The target was a phage-related protein from Desulfitobacterium hafniense.

Target sequence: MFQIEFYNDAQGNSPIEDFLDKLDKKAATSKANRVRLKKIYEYLDILEKLGPIGEPYTKHLDGKIWELRPYSDRILFAGLIDGKFILLHHFVKKTNKTPRREIEKALTNLEDYIQRAKE

Starting minibinder sequence: SEAMRKATTLQLENVVENLKALKADPNNKKAYKQLKSQLQFLVGQYAPDSKIKVDDYDIGKTDQVVKLLSDVFVGNGLDEYFKVFKELVKQVQ

The predicted pose of the binder on its target:
């Protein structure tokens, strides 16, 4: 199976883990958020087992940046880097096209990941 | 790295599984879509600055996928991965 790693910033915070923790708390009292959480983990399981197999699960965006597409949630990831897919950035889809600023955030996080991994 | 070799070998195995599915049924749209995405990933991973486009190859044909992955791996310090693929692709015949 492919390995998946959550990107951590210089302070040790993971945007994806923070998002999932918040969603998990909401899922305790919201069926809609439980459904979101289940679909996200289903799609992460597909990425772990099969890699980026294309729509409806994943889509290539730009260079090394791909997106995981569970319902309206989007998780931008890159890889393979040292044998891993790196989860970089989450957003909620509001348009059919991924906004450039979301891709730029993922690229910033990827650059930070690569630079600190060299140590 | 060993982790990178393991992950890339797994990707190549997954390519071969979809090639087998397309040999068994050339109209298998699921296998074709998965194969296209897998090849696009390998191009972006190992030949990001190249002019290689998956759409320029008839990927429903095994020989075309061999040519594509030769273009990606051979001469780029990645010949080991092409050797692995050539061994695996024997399973398609």
């Amino acid at each position: 199976m492919f390995q998946i790693e959550f990107y951590n910033d210089a302070q040790g915070n993971s945007p994806i883990e923070d998002f999932l923790d918040k969603l998990d708390k909401k899922a305790a009292t919201s069926k809609a958020n439980r459904v979101r959480l289940k679909k996200i983990y289903e799609y992460l399981d597909i990425l772990e087992k099969l890699g980026p197999i294309g729509e409806p699960y994943t889509k290539h965006l730009d260079g090394k940046i791909w997106e995981l597409r569970p319902y309206s949630d989007r998780i931008l990831f890159a890889g393979l880097i040292d044998g891993k897919f790196i989860l970089l950035h989450h957003f909620v889809k509001k348009t059919n096209k991924t906004p450039r600023r979301e891709i730029e955030k993922a690229l910033t996080n990827l650059e930070d990941y690569i630079q600190r991994a060299k140590e | 790295s060993e982790a990178m070799r393991k992950a890339t070998t797994l990707q190549l195995e997954n390519v071969v599984e979809n090639l087998k599915a397309l040999k068994a049924d050339p109209n298998n749209k699921k296998a074709y879509k998965q194969l296209k995405s897998q090849l696009q990933f390998l191009v972006g991973q190992y030949a990001p600055d190249s002019k290689i486009k998956v759409d320029d190859y008839d990927i429903g044909k095994t020989d075309q996928v061999v040519k594509l992955l030769s273009d990606v791996f051979v001469g780029n310090g990645l010949d080991e991965y092409f050797k692995v693929f050539k061994e695996l692709v024997k399973q398609v015949q």

Every structure and every effect on binding described here was predicted by computer, and none was measured.

## Round 1: Q34M + F41Y

Both mutations lay in binder helix 2, where Q34 rested against target I53 and F41 nestled among target P52, W66, G79, L80 and F85. The pair was computed to be highly unfavorable, so the starting design remained the parent sequence. The variant could not be placed reliably on the target. A tyrosine hydroxyl may be hard to accommodate in this largely nonpolar pocket, although Q34M could also have been responsible.

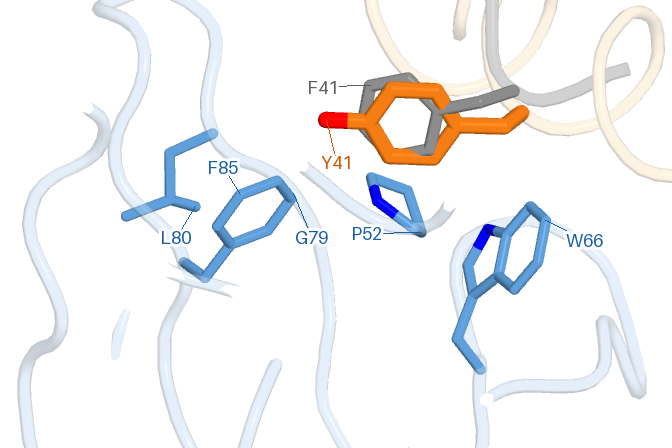
F41Y beside target P52, W66, G79, L80 and F85, with the old side chain in gray, the new one in orange and target residues in blue. In every panel, a dashed line is a polar contact in that particular model; the text counts only contacts that most of the models share.

## Round 2: N14F

In binder helix 1, N14 only grazed target F2, K49 and L50. Replacing it with phenylalanine left predicted binding essentially unchanged, and the mutation was not kept. The ring did settle against target F2 and L50, a reminder that added hydrophobic contact need not bring a net gain.

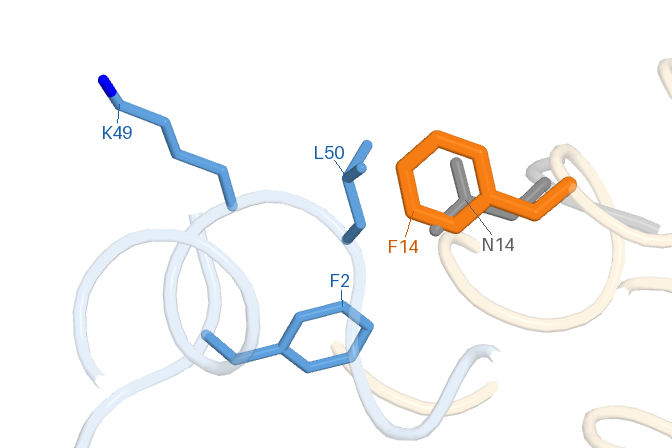
N14F with target F2, K49 and L50.

## Round 3: G44T

G44, in binder helix 2, had no lasting contact with the target. With threonine in its place, the design was predicted to bind much more tightly and became the parent sequence. T44 lay against target H60. The mutation probably helped by filling unused space at the interface, and replacing a flexible glycine may also have steadied the helix.

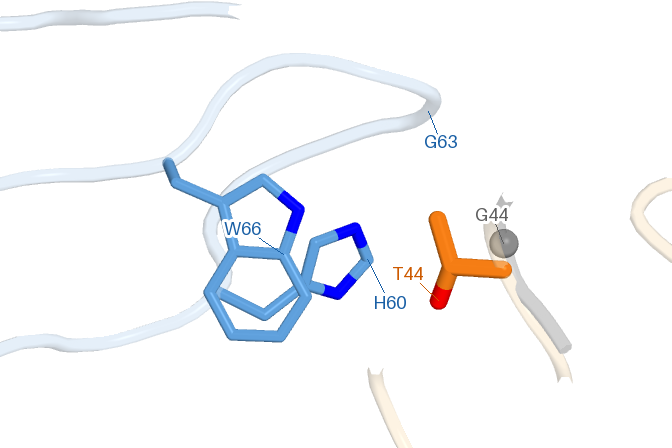
G44T with target H60, G63 and W66.

## Round 4: M4Q + Q40M

M4 of binder helix 1 leaned on target L80 and D82, while Q40 of helix 2 brushed target W66. The modelled interface improved, and both mutations were carried forward. Q4 still touched target L80 and now hydrogen-bonded to the backbone of L80, D82 and G83, whereas M40 only skimmed target H60 and W66. A glutamine amide can both donate and accept hydrogen bonds, which plausibly suited this loop, but neither mutation was tested alone.

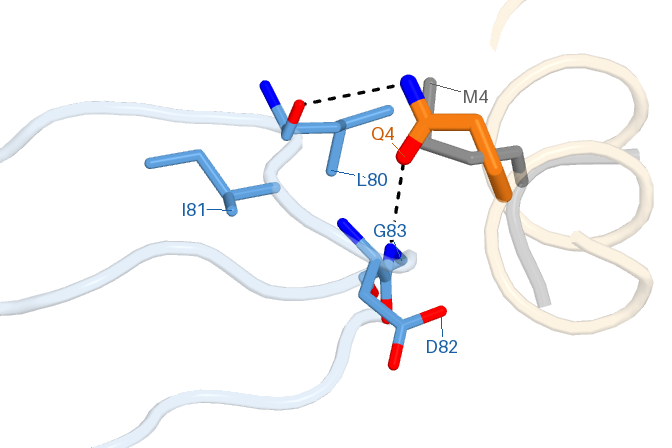
M4Q with target L80, I81, D82 and G83.

## Round 5: L10F + K33A + F41L

Binder L10, in helix 1, contacted target M1 and F2. In helix 2, K33 lightly touched target I53 and E55, and F41 occupied its pocket. The combination was computed to be about neutral and was set aside. F10 held only target F2, and A33 stayed marginally near target I53. L41 retained target P52, W66 and F85 but lost G79 and L80, while contacts shifted along helix 1. Leucine seemed a passable pocket residue, at least in this company.

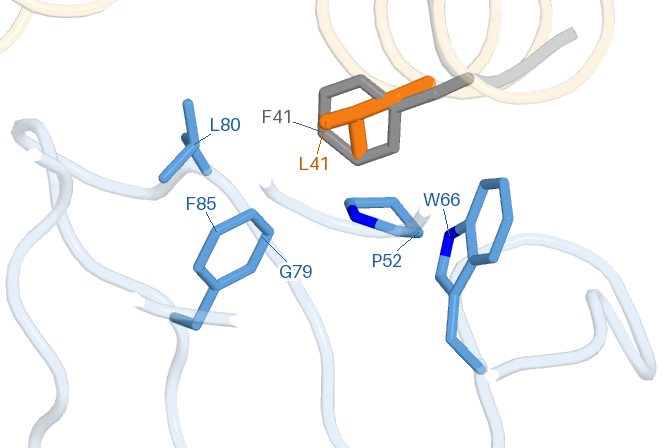
F41L with target P52, W66, G79, L80 and F85.

## Round 6: A3V + Q4K

Near the start of binder helix 1, A3 sat against target D82 and Q4 bonded to the backbone of target L80, D82 and G83. The double mutant was a far poorer predicted binder and was discarded. No dependable model of the complex emerged. Lysine cannot accept hydrogen bonds as glutamine does, so it may have undone the hold on the loop, though crowding by valine was also possible.

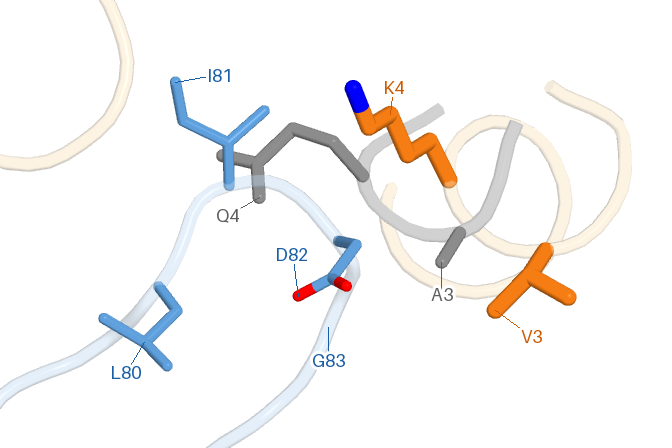
A3V + Q4K with target L80, I81, D82 and G83.

## Round 7: Q4E + L10E + M40H

In the parent sequence, Q4 gripped the target's L80–G83 loop, L10 covered target M1 and F2, and M40 grazed target H60 and W66. The modelled interaction became much weaker, and none of the mutations was retained. E10 bonded to the backbone of target M1 and H40 met target H60, but E4 lost the hydrogen bonds to the loop. Glutamate cannot donate to backbone carbonyls and may be repelled by target D82, making Q4E a likely but unproven cause.

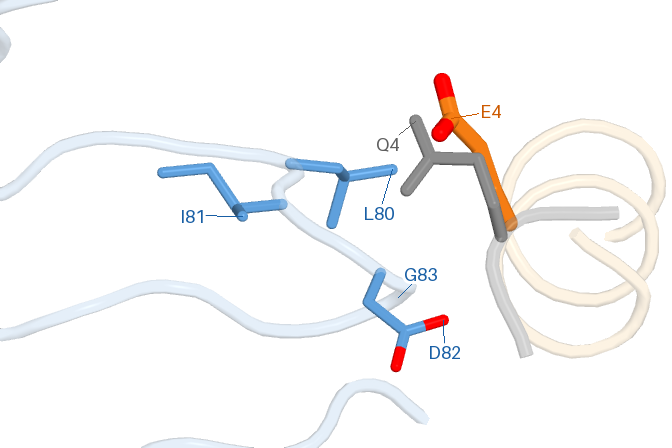
Q4E with target L80, I81, D82 and G83.

## Round 8: L10E + Q11L

These neighbors in binder helix 1 both touched target F2, and L10 also reached target M1. Mutating them was computed to be favorable, giving a new parent sequence. E10 preserved the leucine's contacts and added a hydrogen bond to the target M1 backbone, while L11 stayed on target F2. Elsewhere, binder K33 bonded to the backbone of target E55, and binder A7 left target F2. Glutamate may suit the target's amino terminus, and leucine the adjacent aromatic ring, but their shares could not be separated.

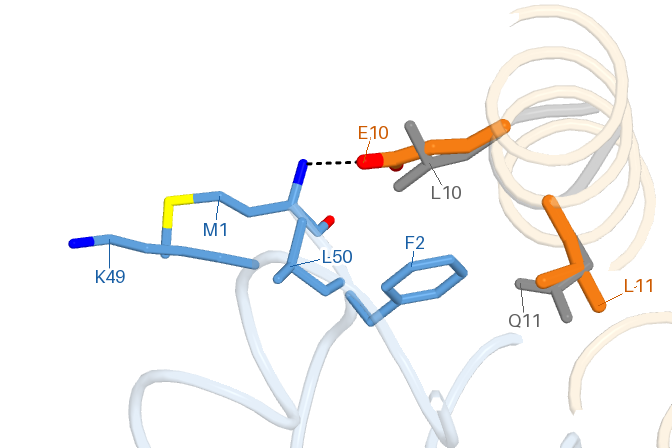
L10E + Q11L with target M1, F2, K49 and L50.

## Round 9: E80D + V84T

Binder E80 and V84 lay in helix 4 and made no persistent contact with the target. The modelled interaction was about as strong as before, so the parent sequence stood. Neither new side chain engaged the target, which probably explained the indifference, although the bond from binder K33 to target E55 disappeared.

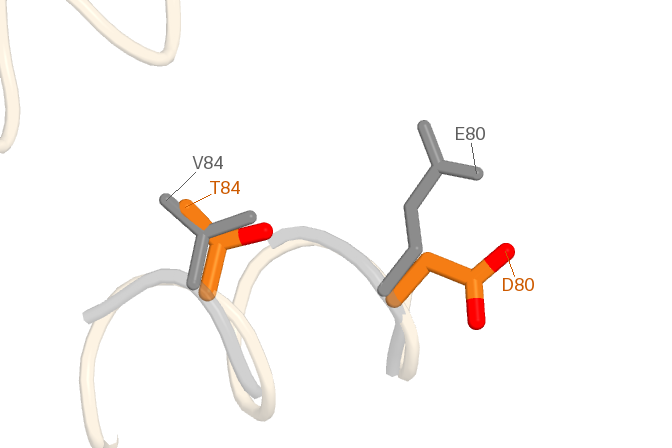
E80D + V84T, with no target residue near enough to be drawn.

## Round 10: E10L + N14H + M40Q

Binder E10 engaged target M1 and F2, N14 brushed target F2 and L50, and M40 skimmed target H60 and W66. Predicted binding hardly moved, and the variant was not adopted. L10 gave up the bond to target M1, while H14 rested on target F2 and L50 and bonded to the K49 backbone. Q40 made only glancing contact with target W66. Gains and losses may have cancelled.

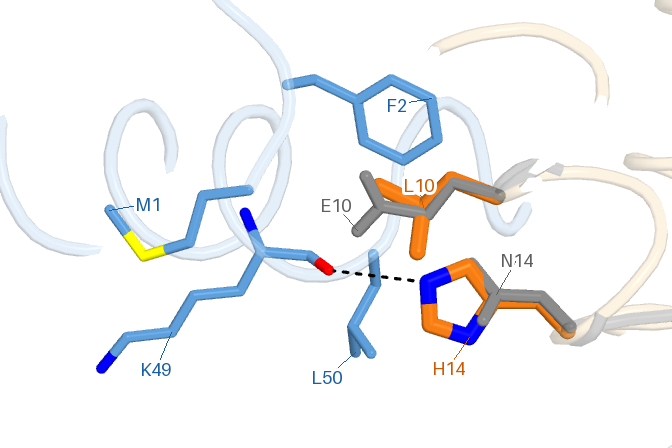
E10L + N14H with target M1, F2, K49 and L50.

## Round 11: N14F + I52V + G75P

Binder N14 still only grazed target F2 and L50, while I52 and G75 sat in binder loops without stable target contacts. The triple mutant was a better predicted binder and became the parent sequence. F14 pressed against target F2 and L50. In binder helix 2, T44 gained a hydrogen bond to target W66, F41 and Q45 left target L80, and Q45 bonded to the target K64 backbone.

Because N14F alone had been neutral in round 2, the gain may have depended on the loop mutations or on those adopted in between. Proline can stiffen a loop, but the contacts did not settle the question.

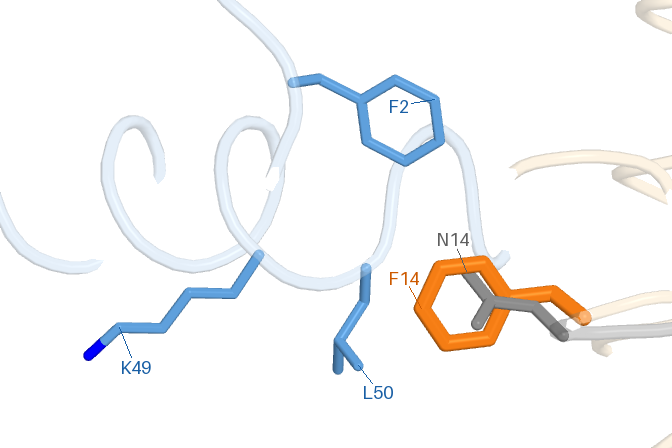
N14F with target F2, K49 and L50.

## Round 12: E10D + L11M + F41I

Binder E10 held target M1 and F2, L11 touched target F2, and F41 lay among target P52, W66, G79 and F85. The modelled interface deteriorated sharply, and the mutations were dropped. D10 kept only the backbone bond to target M1, M11 remained on target F2, and I41 lost target G79 and F85. Binder S37, T44 and Q45 also lost hydrogen bonds. Poorer filling of the pocket may have unsettled helix 2, with the shorter aspartate perhaps adding to the cost.

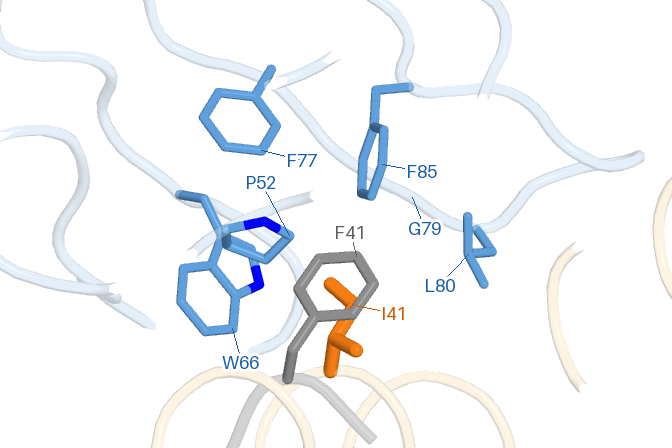
F41I with target P52, W66, F77, G79, L80 and F85.

## Round 13: A3E + K33E

Binder A3 was in slight contact with target D82 and G83, and K33 bonded to the backbone of target E55. With glutamate at both positions, the design was predicted to bind more weakly and was not pursued. E3 merely brushed target Q3, D82 and G83, and E33 lost the backbone bond. The bonds from binder T44 to target W66 and from binder Q45 to target K64 also vanished. Each new carboxylate lay near an acidic target residue, so repulsion was plausible at either site.

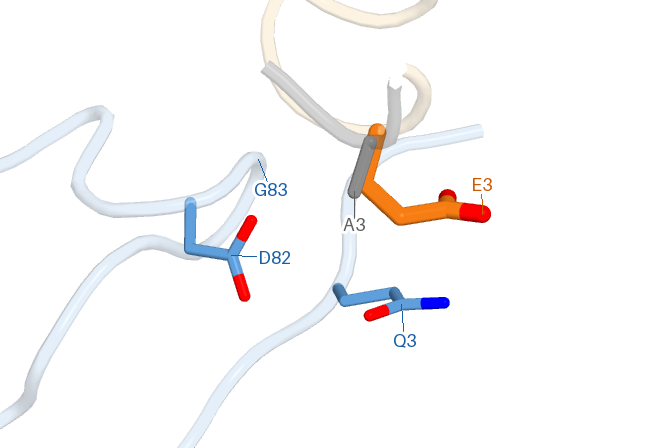
A3E with target Q3, D82 and G83.

## Round 14: Q34T + Q45N

In binder helix 2, Q34 touched target I53, while Q45 bridged the backbones of target K64 and G79. Shortening both side chains was computed to be unfavorable, leaving the parent sequence unchanged. T34 still met target I53, but N45 traded the bridge for a bond to the target L80 backbone. Asparagine probably lacked the necessary reach, although a cost from Q34T could not be excluded.

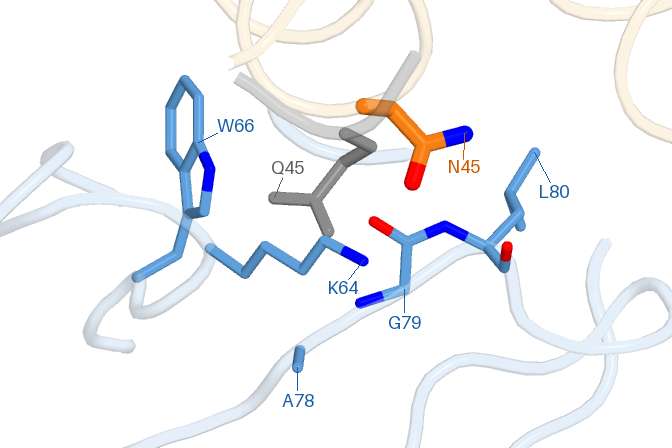
Q45N with target K64, W66, A78, G79 and L80.

## Round 15: F41S

This mutation put serine in place of the binder ring that contacted target P52, W66, G79 and F85. The result was a much poorer predicted binder, which was rejected. Its position on the target could not be modelled with any certainty. A small polar side chain presumably left the hydrophobic pocket empty.

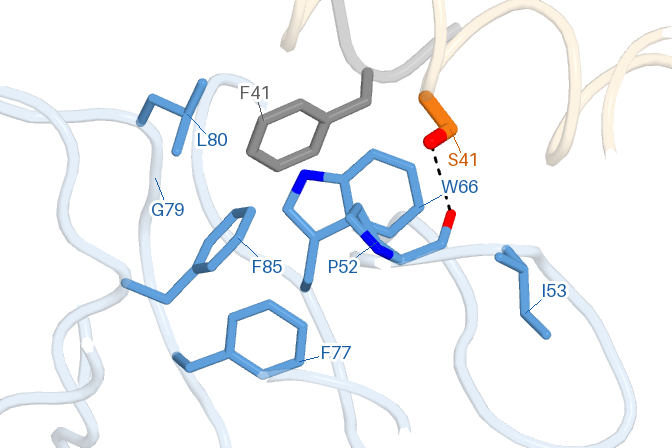
F41S with target P52, I53, W66, F77, G79, L80 and F85.

## Round 16: F41I

Isoleucine alone now replaced binder F41 in the same pocket. The modelled interaction grew far weaker, and phenylalanine stayed. I41 reached target P52 and W66 but not G79 or F85. Binder S37 lost its bond to target P52, and binder T44 parted from target H60 and W66. Hydrophobicity was apparently not enough: leucine had reached target F85 in round 5, whereas isoleucine, which branches closer to the backbone, did not.

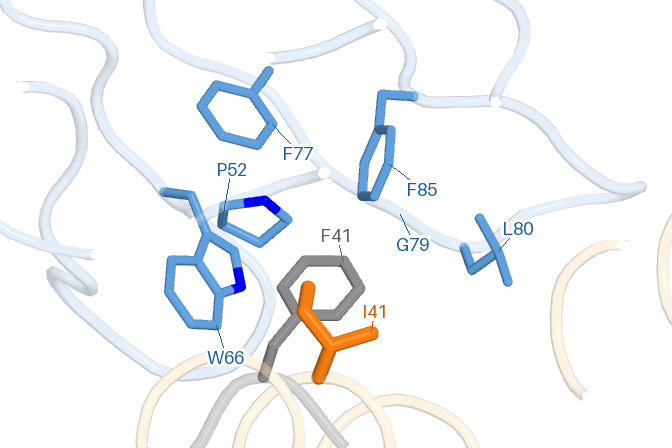
F41I with target P52, W66, F77, G79, L80 and F85.

## Round 17: A3K + M40Q

Binder A3 skirted target D82 and G83, and M40 by now rested on target W66. The modelled interface deteriorated, so neither mutation was kept. K3 lay against target D82 and Q40 still contacted W66. However, binder T44 lost its bond to target W66, and binder Q45 moved from target K64 to L80. Methionine may have been the better neighbor for the tryptophan, but M40Q had been part of a neutral combination in round 10, so the cause remained unclear.

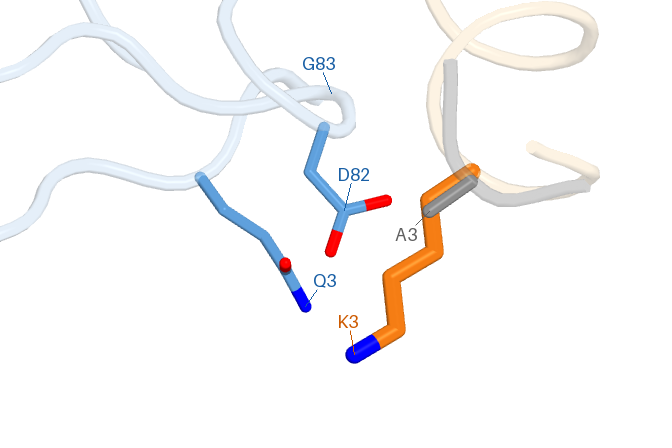
A3K with target Q3, D82 and G83.

## The final design and its lessons

The best design came from round 11 and carried M4Q + L10E + Q11L + N14F + Q40M + G44T + I52V + G75P. It was a far better predicted binder than the starting design, and its interface was modelled with confidence.

Final sequence: SEAQRKATTELLEFVVENLKALKADPNNKKAYKQLKSQLMFLVTQYAPDSKVKVDDYDIGKTDQVVKLLSDVFVPNGLDEYFKVFKELVKQVQ

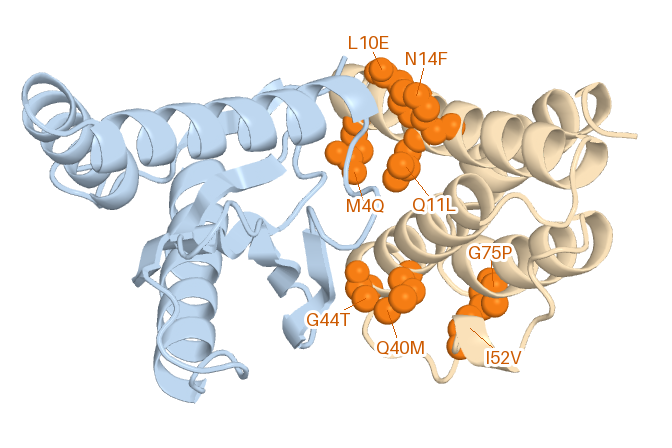
The whole final complex, with the target in pale blue, the binder in pale orange and the side chains that differ from the start as orange spheres.

In binder helix 2, the predictions favored phenylalanine at position 41, filling the pocket formed by target P52, W66, G79 and F85. Threonine at 44, against target H60 and W66, gave the only gain traced to a single mutation. Around these, the best design had methionine at 40 on target W66, glutamine at 34 on target I53, and polar side chains that reached the target backbone: K33 to E55, S37 to P52 and G54, and Q45 to K64 and G79.

In binder helix 1, the favored combinations offered glutamine at 4 to the backbone of the target's L80–G83 loop and glutamate at 10 to target M1. Hydrophobic residues at 11 and 14 covered target F2, with 14 also reaching L50.

The predictions argued most clearly against serine or isoleucine at binder position 41. With less certainty, since these came in combinations, they disfavored tyrosine at 41, a charge of either sign at 3 or 4, glutamate at 33, and shortening the side chain to aspartate at 10 or asparagine at 45.